Target, barstar: MDERREAIEIDLSAVTTPGELHTVLASALGFPDFYGRNWAAFWDAITGLVEMPRRLRLVGWAGFAAQLPDEARHLRGCLADALTQFPEWSAAVEAVEPSTAPDDGGW

Starting antibody Fv, with heavy (HC) and light (LC) chains each numbered sequentially: VH: QVQLQQWGAGLLKPSETLSLTCAVYGGSLSEDEWSWIRQPPGKGLEWIGEIYYHGSAVYNPSLKSRVTMSVDTSKNQFSLKVSSVTAADTAVYFCARSEFLTEAMDVWGKGTTVTVSS VL: QSVLTQPPSASGTPGQRVSISCSGSSSNIGSNNVWWYQQLPGTAPKLLIFNNNQRPSGVPDRFSGSKSGTSASLAISGLRSEDEADYYCAAWDESINAAVFGTGTKVTVL

Computed backbone of the complex, before any changes:
Amino acid sequence: MDERREAIEIDLSAVTTPGELHTVLASALGFPDFYGRNWAAFWDAITGLVEMPRRLRLVGWAGFAAQLPDEARHLRGCLADALTQFPEWSAAVEAVEPSTAPDDGGW
Amino acid sequence: QVQLQQWGAGLLKPSETLSLTCAVYGGSLSEDEWSWIRQPPGKGLEWIGEIYYHGSAVYNPSLKSRVTMSVDTSKNQFSLKVSSVTAADTAVYFCARSEFLTEAMDVWGKGTTVTVSS
Amino acid sequence: QSVLTQPPSASGTPGQRVSISCSGSSSNIGSNNVWWYQQLPGTAPKLLIFNNNQRPSGVPDRFSGSKSGTSASLAISGLRSEDEADYYCAAWDESINAAVFGTGTKVTVL
């Protein structure tokens, strides 16, 4: 069954700890219950356990990366390596900031 | 095709504030991260820090107390200030783009030579 | 302060292979990807290798990188006179929350 999603959005704006990050990633990407909650486990999951979306949008990236710079680098590194090694099965990744513009919000 | 053009005062006296600006062409500040690196004469590269387009920055702890980076999104520019300079701050200063996903500094300015008189 | 250690110099004749080591620690190379930069005399650095062993477009395949444990290596095969430059490794260091560069290696083509 080819259920590959066109896009998944992951909201990182409320993440303040590495544990919260792994919880948010596992939930958003549908990792199995045995997920080891470390970067080796993340690699195994995104390259062999789940079907990644065609696009992955990381919402609130700038604030997250400033607060947890090491975790941000590990996450980016895994996603970049996966896209380089397995381009047909890996997500194209983008960072997105939440809109706060009143004009957009007023509609 | 991102290109970087940098400028600033090249000759300073001790205790003055170094101020450098880097303009981004062929891209937007919001798409990547923006870094400053320096190189004293005859020596190696030293990472100064990086900044995101909305103003959050990470600095090298050896310089953190004297360094401020900022962005001007209306001009598509980012800037470096180093306060209380001494002769040890004499170097070529480079701006660079850190590509979002790989964090590699894949585009560099040509450098600005800064000399602090003794 | 953390730094990545490289030999100060390396040399070879045209056509030879030159390798440059980069020694770090568990807080930098051991935990994070390695980049390599080439700096030709009088110019800004140029990205040569990213993510340990990947070449950006336009970098010839005679440049290769590898990483093992807390160390990395850059190899230049088929050495040419235009490869005479300074080479720097770099990595993020988690103990200080900063990028660190290697001490640099001057490659001379004899």
């Amino acid at each position: 069954m080819d259920e590959r999603r066109e896009a998944i959005e992951i909201d990182l704006s409320a993440v303040t700890t590495p544990g919260e990050l792994h919880t948010v990633l596992a939930s958003a990407l549908g990792f199995p219950d045995f997920y080891g909650r470390n970067w080796a486990a993340f690699w195994d999951a995104i390259t062999g356990l789940v079907e990644m979306p065609r696009r992955l949008r990381l919402v609130g990236w700038a604030g997250f990366a400033a607060q947890l710079p090491d975790e941000a680098r590990h996450l980016r590194g895994c996603l970049a390596d996966a896209l380089t090694q397995f381009p047909e099965w890996s997500a194209a990744v983008e960072a997105v900031e939440p809109s706060t513009a009143p004009d957009d919000g007023g509609w | 095709q991102v290109q970087l053009q940098q400028w600033g005062a090249g000759l300073l006296k001790p205790s003055e504030t170094l101020s450098l600006t880097c303009a981004v062409y062929g891209g937007s500040l919001s798409e990547d991260e923006w870094s400053w690196i320096r190189q004293p004469p005859g020596k190696g590269l030293e990472w100064i820090g990086e900044i995101y387009y909305h103003g959050s920055a990470v600095y090298n702890p050896s310089l953190k107390s004297r360094v401020t980076m900022s962005v001007d999104t209306s001009k598509n520019q980012f800037s470096l200030k180093v306060s209380s300079v001494t002769a040890a701050d004499t170097a070529v200063y480079f701006c660079a783009r850190s590509e979002f996903l790989t964090e590699a500094m894949d585009v560099w300015g040509k450098g600005t030579t800064v000399t602090v008189s003794s | 302060q953390s730094v990545l250690t490289q030999p100060p110099s390396a040399s070879g004749t045209p056509g030879q292979r030159v390798s440059i080591s980069c020694s770090g620690s568990s807080s930098n190379i051991g935990s994070n990807n390695v980049w390599w930069y080439q700096q030709l005399p009088g110019t800004a650095p140029k990205l040569l290798i990213f993510n340990n062993n990947q070449r950006p477009s336009g970098v010839p395949d005679r440049f290769s990188g590898s990483k093992s444990g807390t160390s990395a290596s850059l190899a230049i095969s088929g050495l040419r006179s235009e490869d005479e430059a300074d080479y720097y490794c770099a990595a993020w260091d988690e103990s200080i929350n900063a990028a660190v560069f290697g001490t640099g290696t001057k490659v001379t083509v004899l």

All structures and binding outcomes here are computed predictions rather than measurements.

## Mutant 1: HC E103Q

HC Glu103, in CDR-H3, lies against barstar's Arg73 and Arg76 and forms salt bridges with both. Versus the parent, here the starting Fv, E103Q is probably a far weaker binder. The mutant has no reliable pose. Glutamine keeps the shape but drops the charge, so it may bury a polar tip without the compensating salt bridges.

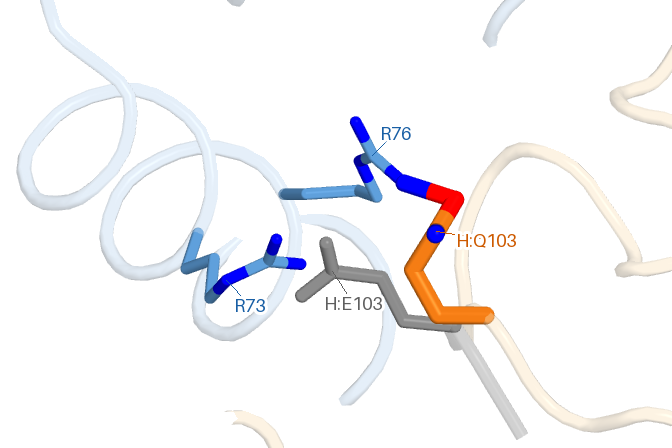
HC E103Q, with the old side chain gray, the new one orange, and target Arg73 and Arg76 blue. In every panel, a dashed line is a polar contact in that particular model; the text goes by what most predictions agree on, which may be fewer bonds.

## Mutant 2: HC F100Y/LC N97D

HC Phe100, in CDR-H3, rests on target Trp61 and Ala95, with a backbone hydrogen bond to Arg76. LC Asn97, in CDR-L3, grazes target Pro69 and Asp70. Under F100Y/N97D, interaction with the target is predicted to be strongly disfavoured. No dependable structure emerges, and the effects of the added hydroxyl and the added charge cannot be separated.

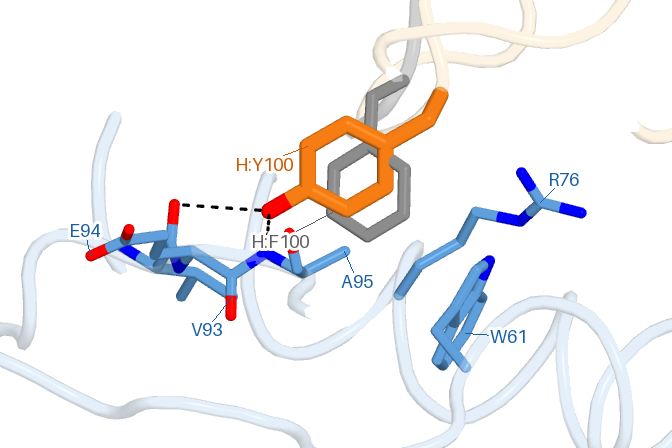
HC F100Y with target Trp61, Arg76 and Ala95.

## Mutant 3: LC N97Y

LC Asn97, at the edge of target Pro69 and Asp70, becomes tyrosine. For N97Y, the modelled interface binds worse. The ring may be too bulky here, but the pose is too uncertain to tell.

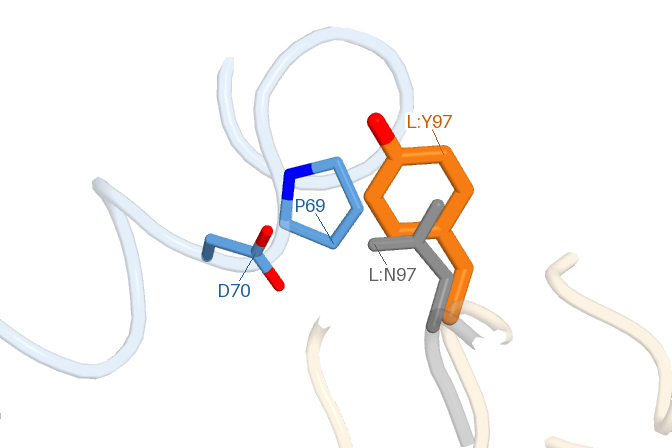
LC N97Y with target Pro69 and Asp70.

## Mutant 4: HC E103Q/LC E94D

The HC Glu103 edit returns alongside a shortening of LC Glu94, a CDR-L3 residue that hydrogen-bonds to target His74 and touches the like-charged Asp70. For E103Q/E94D, we'd expect binding to be far weaker than the parent's. The new contacts cannot be assigned. Since E103Q alone causes a large drop, this says little about E94D.

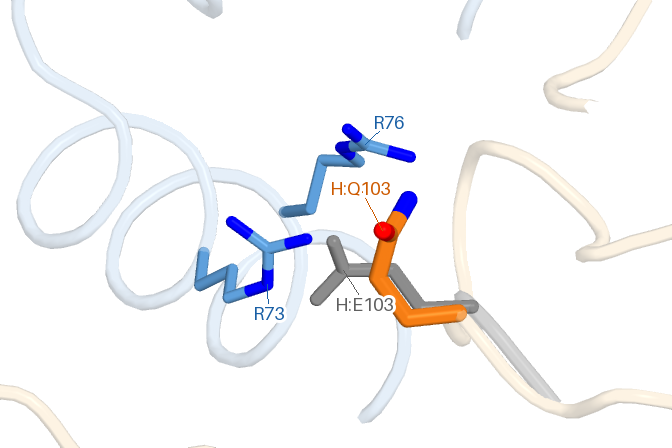
HC E103Q laid onto the parent's pose, with target Arg73 and Arg76.

## Mutant 5: LC E94D

Only LC Glu94 changes, keeping its charge beside target Asp70 and His74 but losing a methylene. Versus the parent, E94D is probably a much weaker binder. Its placement is uncertain, but a shorter acid plausibly falls short of His74 while still repelling Asp70.

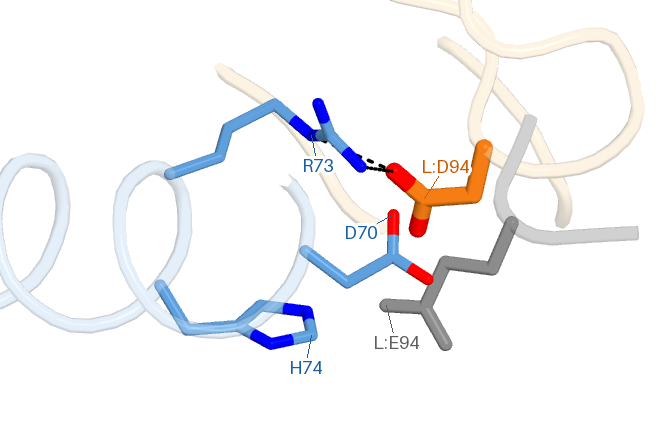
LC E94D with target Asp70, Arg73 and His74.

## Mutant 6: LC N33H

LC Asn33, in CDR-L1, only brushes Gly77 and Asp81 on a target helix. Under N33H, interaction is predicted to be favoured, and this mutant becomes the parent. Histidine settles against Gly77 and hydrogen-bonds to Asp81, although LC Trp92 loses its hydrogen bond to target Asp70. The ring likely fills the space over the glycine while bringing a donor within reach of the acid.

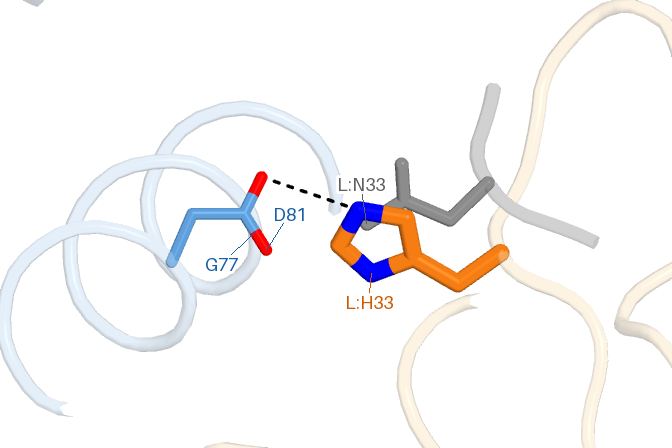
LC N33H with target Gly77 and Asp81.

## Mutant 7: HC L101I

HC Leu101, in CDR-H3, sits among target Arg76, Leu79, Ala80 and Val93. For L101I, the computed interface binds worse. Isoleucine keeps the other contacts but misses Leu79, while HC Phe100 picks up target Glu94. Branching nearer the backbone seems to fit this largely hydrophobic patch less well.

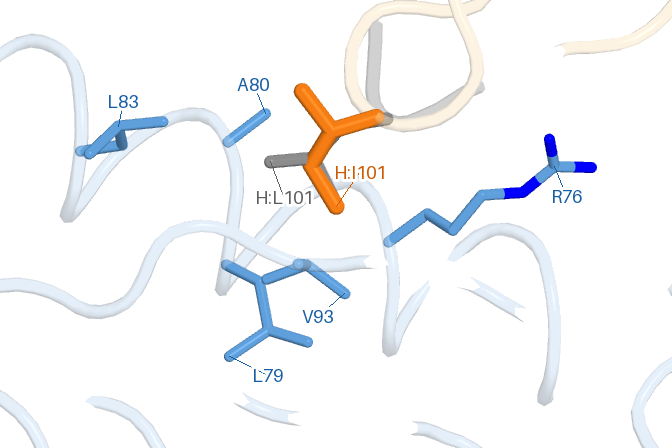
HC L101I with target Arg76, Leu79, Ala80 and Val93.

## Mutant 8: HC E103M

Methionine replaces HC Glu103, the salt-bridge partner of target Arg73 and Arg76. For E103M, we'd expect binding on par with that of the parent, which is retained. Methionine loses the bridges but still lies along both arginines. Nonpolar packing on their aliphatic stems may compensate in a way that glutamine's amide cannot, though those two mutants have different parents.

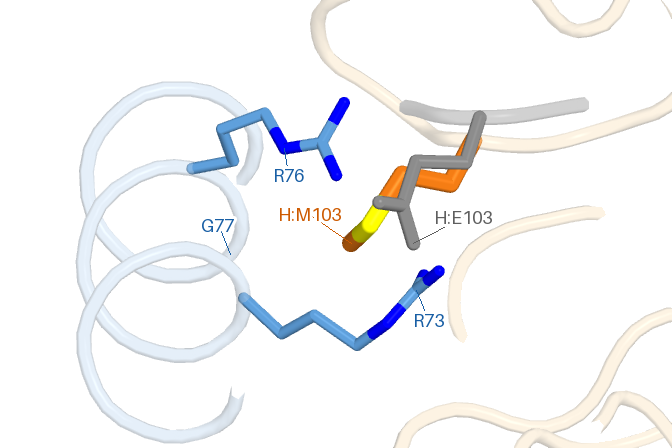
HC E103M with target Arg73, Arg76 and Gly77.

## Mutant 9: HC F100L/L101I

In this parent, HC Phe100 contacts target Trp61, Arg76 and Ala95, and HC Leu101 contacts target Arg76, Leu79, Ala80 and Val93. Versus the parent, F100L/L101I is probably the weaker binder.

HC Leu100 keeps Trp61, Ala95 and the backbone hydrogen bond, but HC Ile101 holds only Val93. The pose shifts, with HC Tyr52 and LC Trp92 gaining contacts while HC His54 and LC Gln54 lose some. Poorer hydrophobic filling is a plausible cause, but L101I is already unfavourable alone, so the share of F100L is unknown.

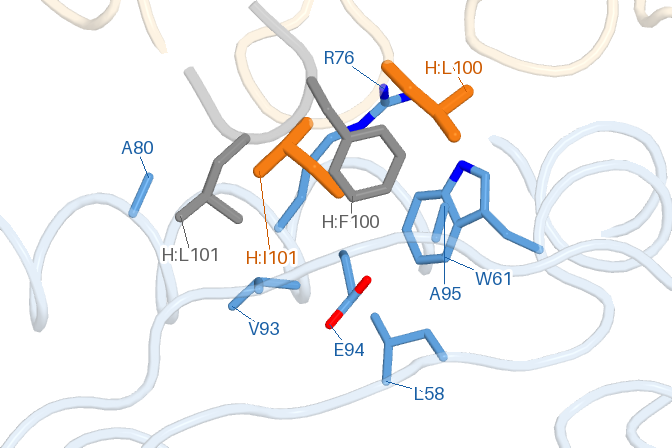
HC F100L/L101I with target Trp61, Arg76, Ala80, Val93 and Ala95.

## Mutant 10: LC N51Q

LC Asn51, in CDR-L2, hydrogen-bonds to target Asp81. Under N51Q, interaction is expected to be favoured, and the edit joins N33H in the parent. Glutamine keeps that bond, leans on target Ala80, and adds hydrogen bonds to the Ala80 backbone and Thr84. LC Asn97 also closes on target Pro69. The extra methylene probably lets the amide reach more partners along the helix.

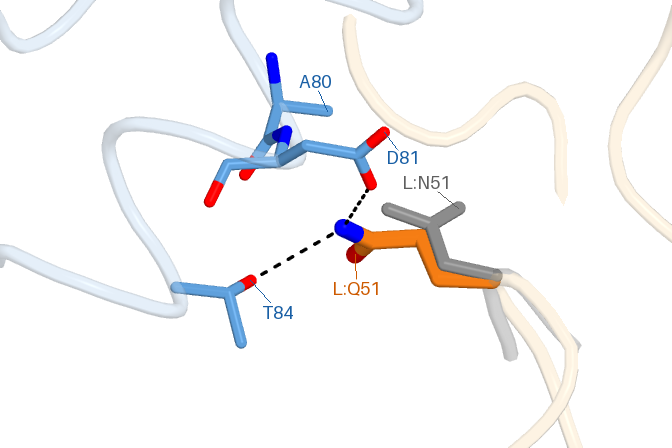
LC N51Q with target Ala80, Asp81 and Thr84.

## Mutant 11: LC E94D

LC Glu94, still touching target Asp70 and bonded to His74, is shortened in the updated parent. For E94D, the modelled interface binds worse. Aspartate stays beside Asp70 but loses the His74 hydrogen bond, while HC Tyr52 gains target Ala95. This supports the idea that glutamate's reach offsets the cost of a neighbouring negative charge.

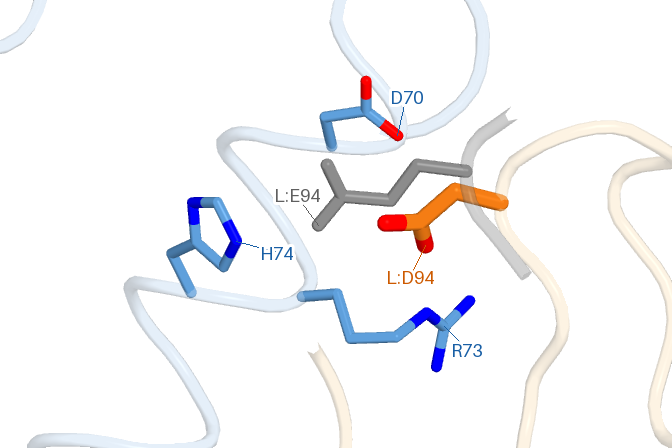
LC E94D with target Asp70, Arg73 and His74.

## Mutant 12: HC S30D

HC Ser30, in CDR-H1, has no consistent contact with barstar. For S30D, we'd expect binding to be about the same, and the parent stands. Aspartate finds no lasting partner either, which likely explains the indifference.

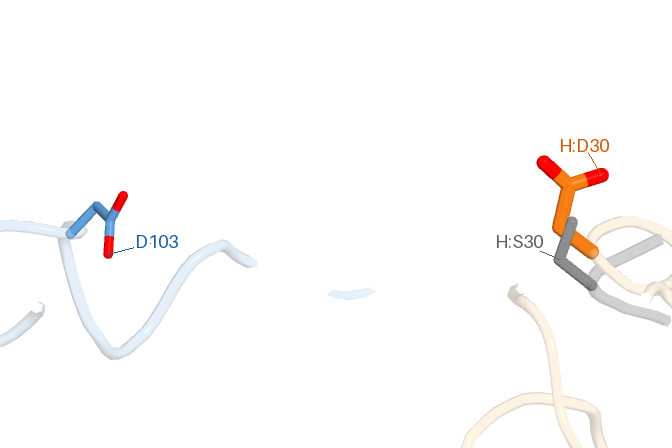
HC S30D with target Asp103.

## Mutant 13: HC S30H/LC W92L

HC Ser30 is off the interface, whereas LC Trp92, in CDR-L3, lies against target Arg73. Versus the parent, S30H/W92L is probably a far weaker binder.

HC His30 remains unengaged and LC Leu92 still touches Arg73. However, that arginine loses its salt bridges to HC Glu50 and HC Glu103, gaining a hydrogen bond to LC Asn97, and LC His33 leaves target Gly77. The broad indole may hold Arg73 in position for the acids, although neither edit is tested alone.

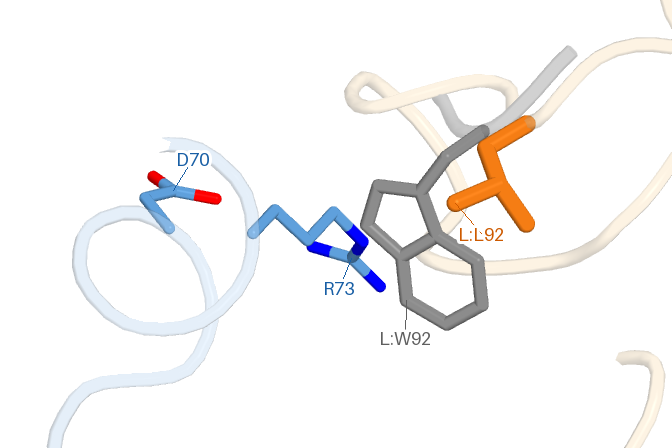
LC W92L with target Asp70 and Arg73.

## Mutant 14: HC L101V

Valine shortens HC Leu101, which spans target Arg76, Leu79, Ala80 and Val93. Under L101V, interaction is predicted to be disfavoured. Valine loses Arg76 and keeps the rest, suggesting that it cannot cover the whole patch.

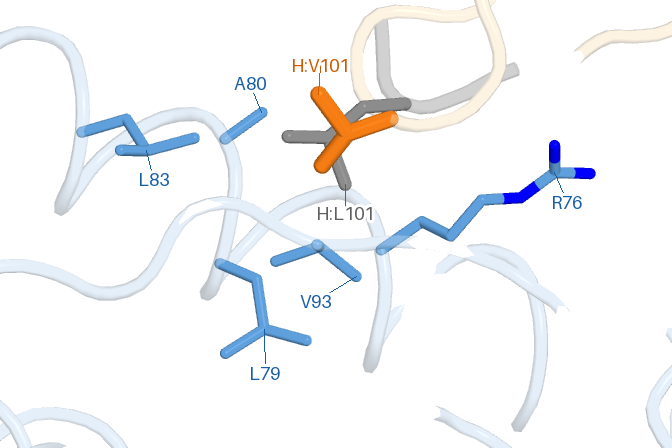
HC L101V with target Arg76, Leu79, Ala80 and Val93.

## Mutant 15: HC L101I

Isoleucine replaces HC Leu101 in the same patch, now with LC N51Q present. For L101I, the computed interface again binds worse. Contact with target Leu79 disappears as before, so leucine's shape appears to matter beyond its hydrophobicity.

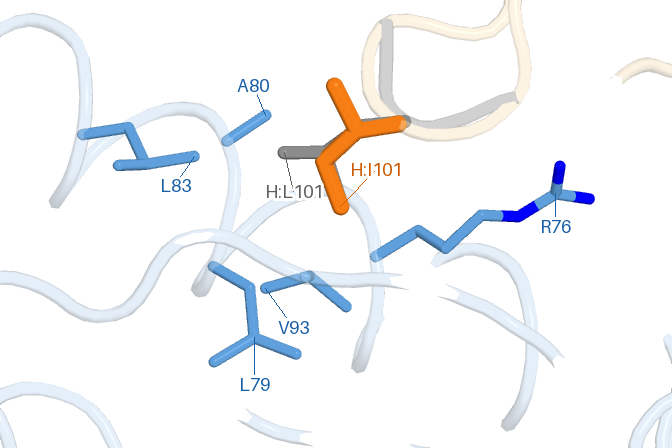
HC L101I with target Arg76, Leu79, Ala80 and Val93.

## Mutant 16: HC S30D/Y52R

HC Ser30 has no steady partner, while HC Tyr52, in CDR-H2, contacts target Trp61, Ala62 and Glu97, hydrogen-bonding to the last. For S30D/Y52R, we'd expect binding to be weaker than the parent's. HC Asp30 stays unengaged, and HC Arg52 only skims target Trp61, Ala95 and Glu97. As S30D alone is neutral, Y52R is the likely cause, giving up ring packing without gaining a salt bridge.

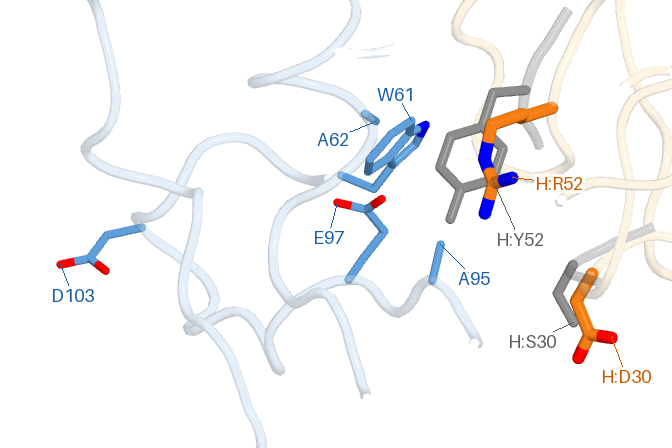
HC S30D/Y52R with target Trp61, Ala62, Ala95, Glu97 and Asp103.

## Mutant 17: HC H54N/LC N32F

HC His54, in CDR-H2, rests on target Glu97, and LC Asn32, in CDR-L1, scarcely reaches target Arg73. Versus the parent, H54N/N32F is probably the stronger binder, and both edits are kept.

LC Phe32 packs against target Arg73 and His74, while HC Asn54 only grazes target Ala62 and Gly63. HC Tyr52 gains target Ala66, and HC Val58 gains Ala66 and Pro69. HC Leu101 loses target Leu79, and LC Asn97 loses Pro69. An aromatic face suits arginine and histidine and may explain the gain, but neither edit is isolated.

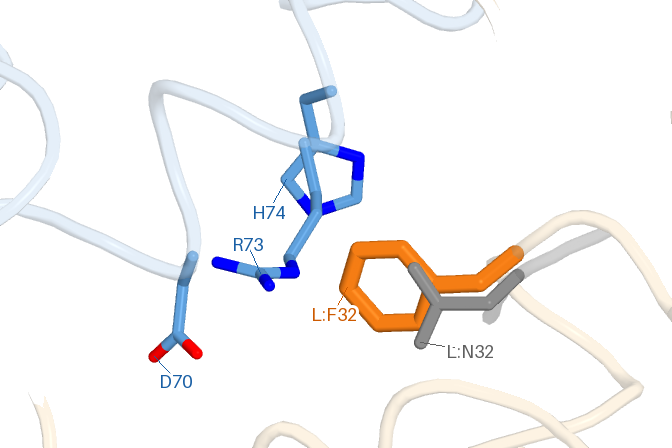
LC N32F with target Asp70, Arg73 and His74.

## What barstar wants from a binder

The best design carries HC H54N and LC N32F/N33H/N51Q. It is predicted to bind far better than the start, with a confidently modelled interface.

Its sequence: VH: QVQLQQWGAGLLKPSETLSLTCAVYGGSLSEDEWSWIRQPPGKGLEWIGEIYYNGSAVYNPSLKSRVTMSVDTSKNQFSLKVSSVTAADTAVYFCARSEFLTEAMDVWGKGTTVTVSS VL: QSVLTQPPSASGTPGQRVSISCSGSSSNIGSFHVWWYQQLPGTAPKLLIFQNNQRPSGVPDRFSGSKSGTSASLAISGLRSEDEADYYCAAWDESINAAVFGTGTKVTVL

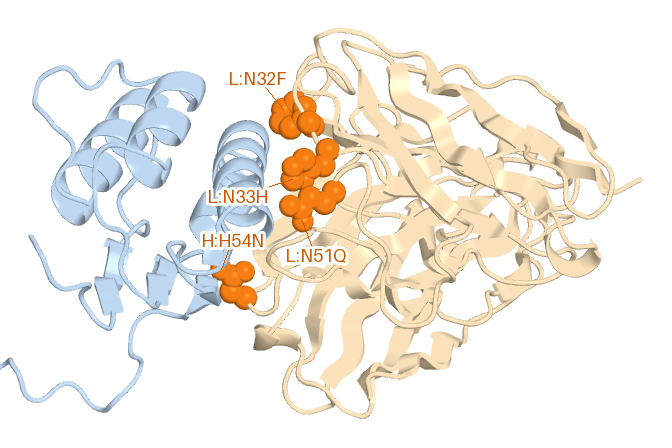
The final complex, with barstar pale blue, the Fv pale orange, and side chains that differ from the start as orange spheres.

The predictions favour surrounding target Arg73 and Arg76 with acids and broad side chains. HC Glu50 pairs with Arg73, HC Glu33 with Arg76, and HC Glu103 with both, while LC Trp92 and LC Phe32 lay rings against Arg73. At HC 103, methionine appears tolerable and glutamine does not.

Nearby, they favour close hydrophobic packing: HC Phe100 on target Trp61 and the Val93–Ala95 strand, HC Leu101 between helix and strand, and HC Tyr52 on the alanines around target Ala62. Near target Asp81, they prefer polar side chains with more reach than asparagine, namely LC His33 and LC Gln51. LC Glu94 similarly seems to need its length to reach target His74, whereas HC 30 appears to contribute little.

They disfavour β-branched residues at HC 101, aspartate at LC 94, tyrosine at LC 97 and probably arginine at HC 52. Replacing HC Phe100 or LC Trp92 also looks risky, though that evidence comes only from paired edits.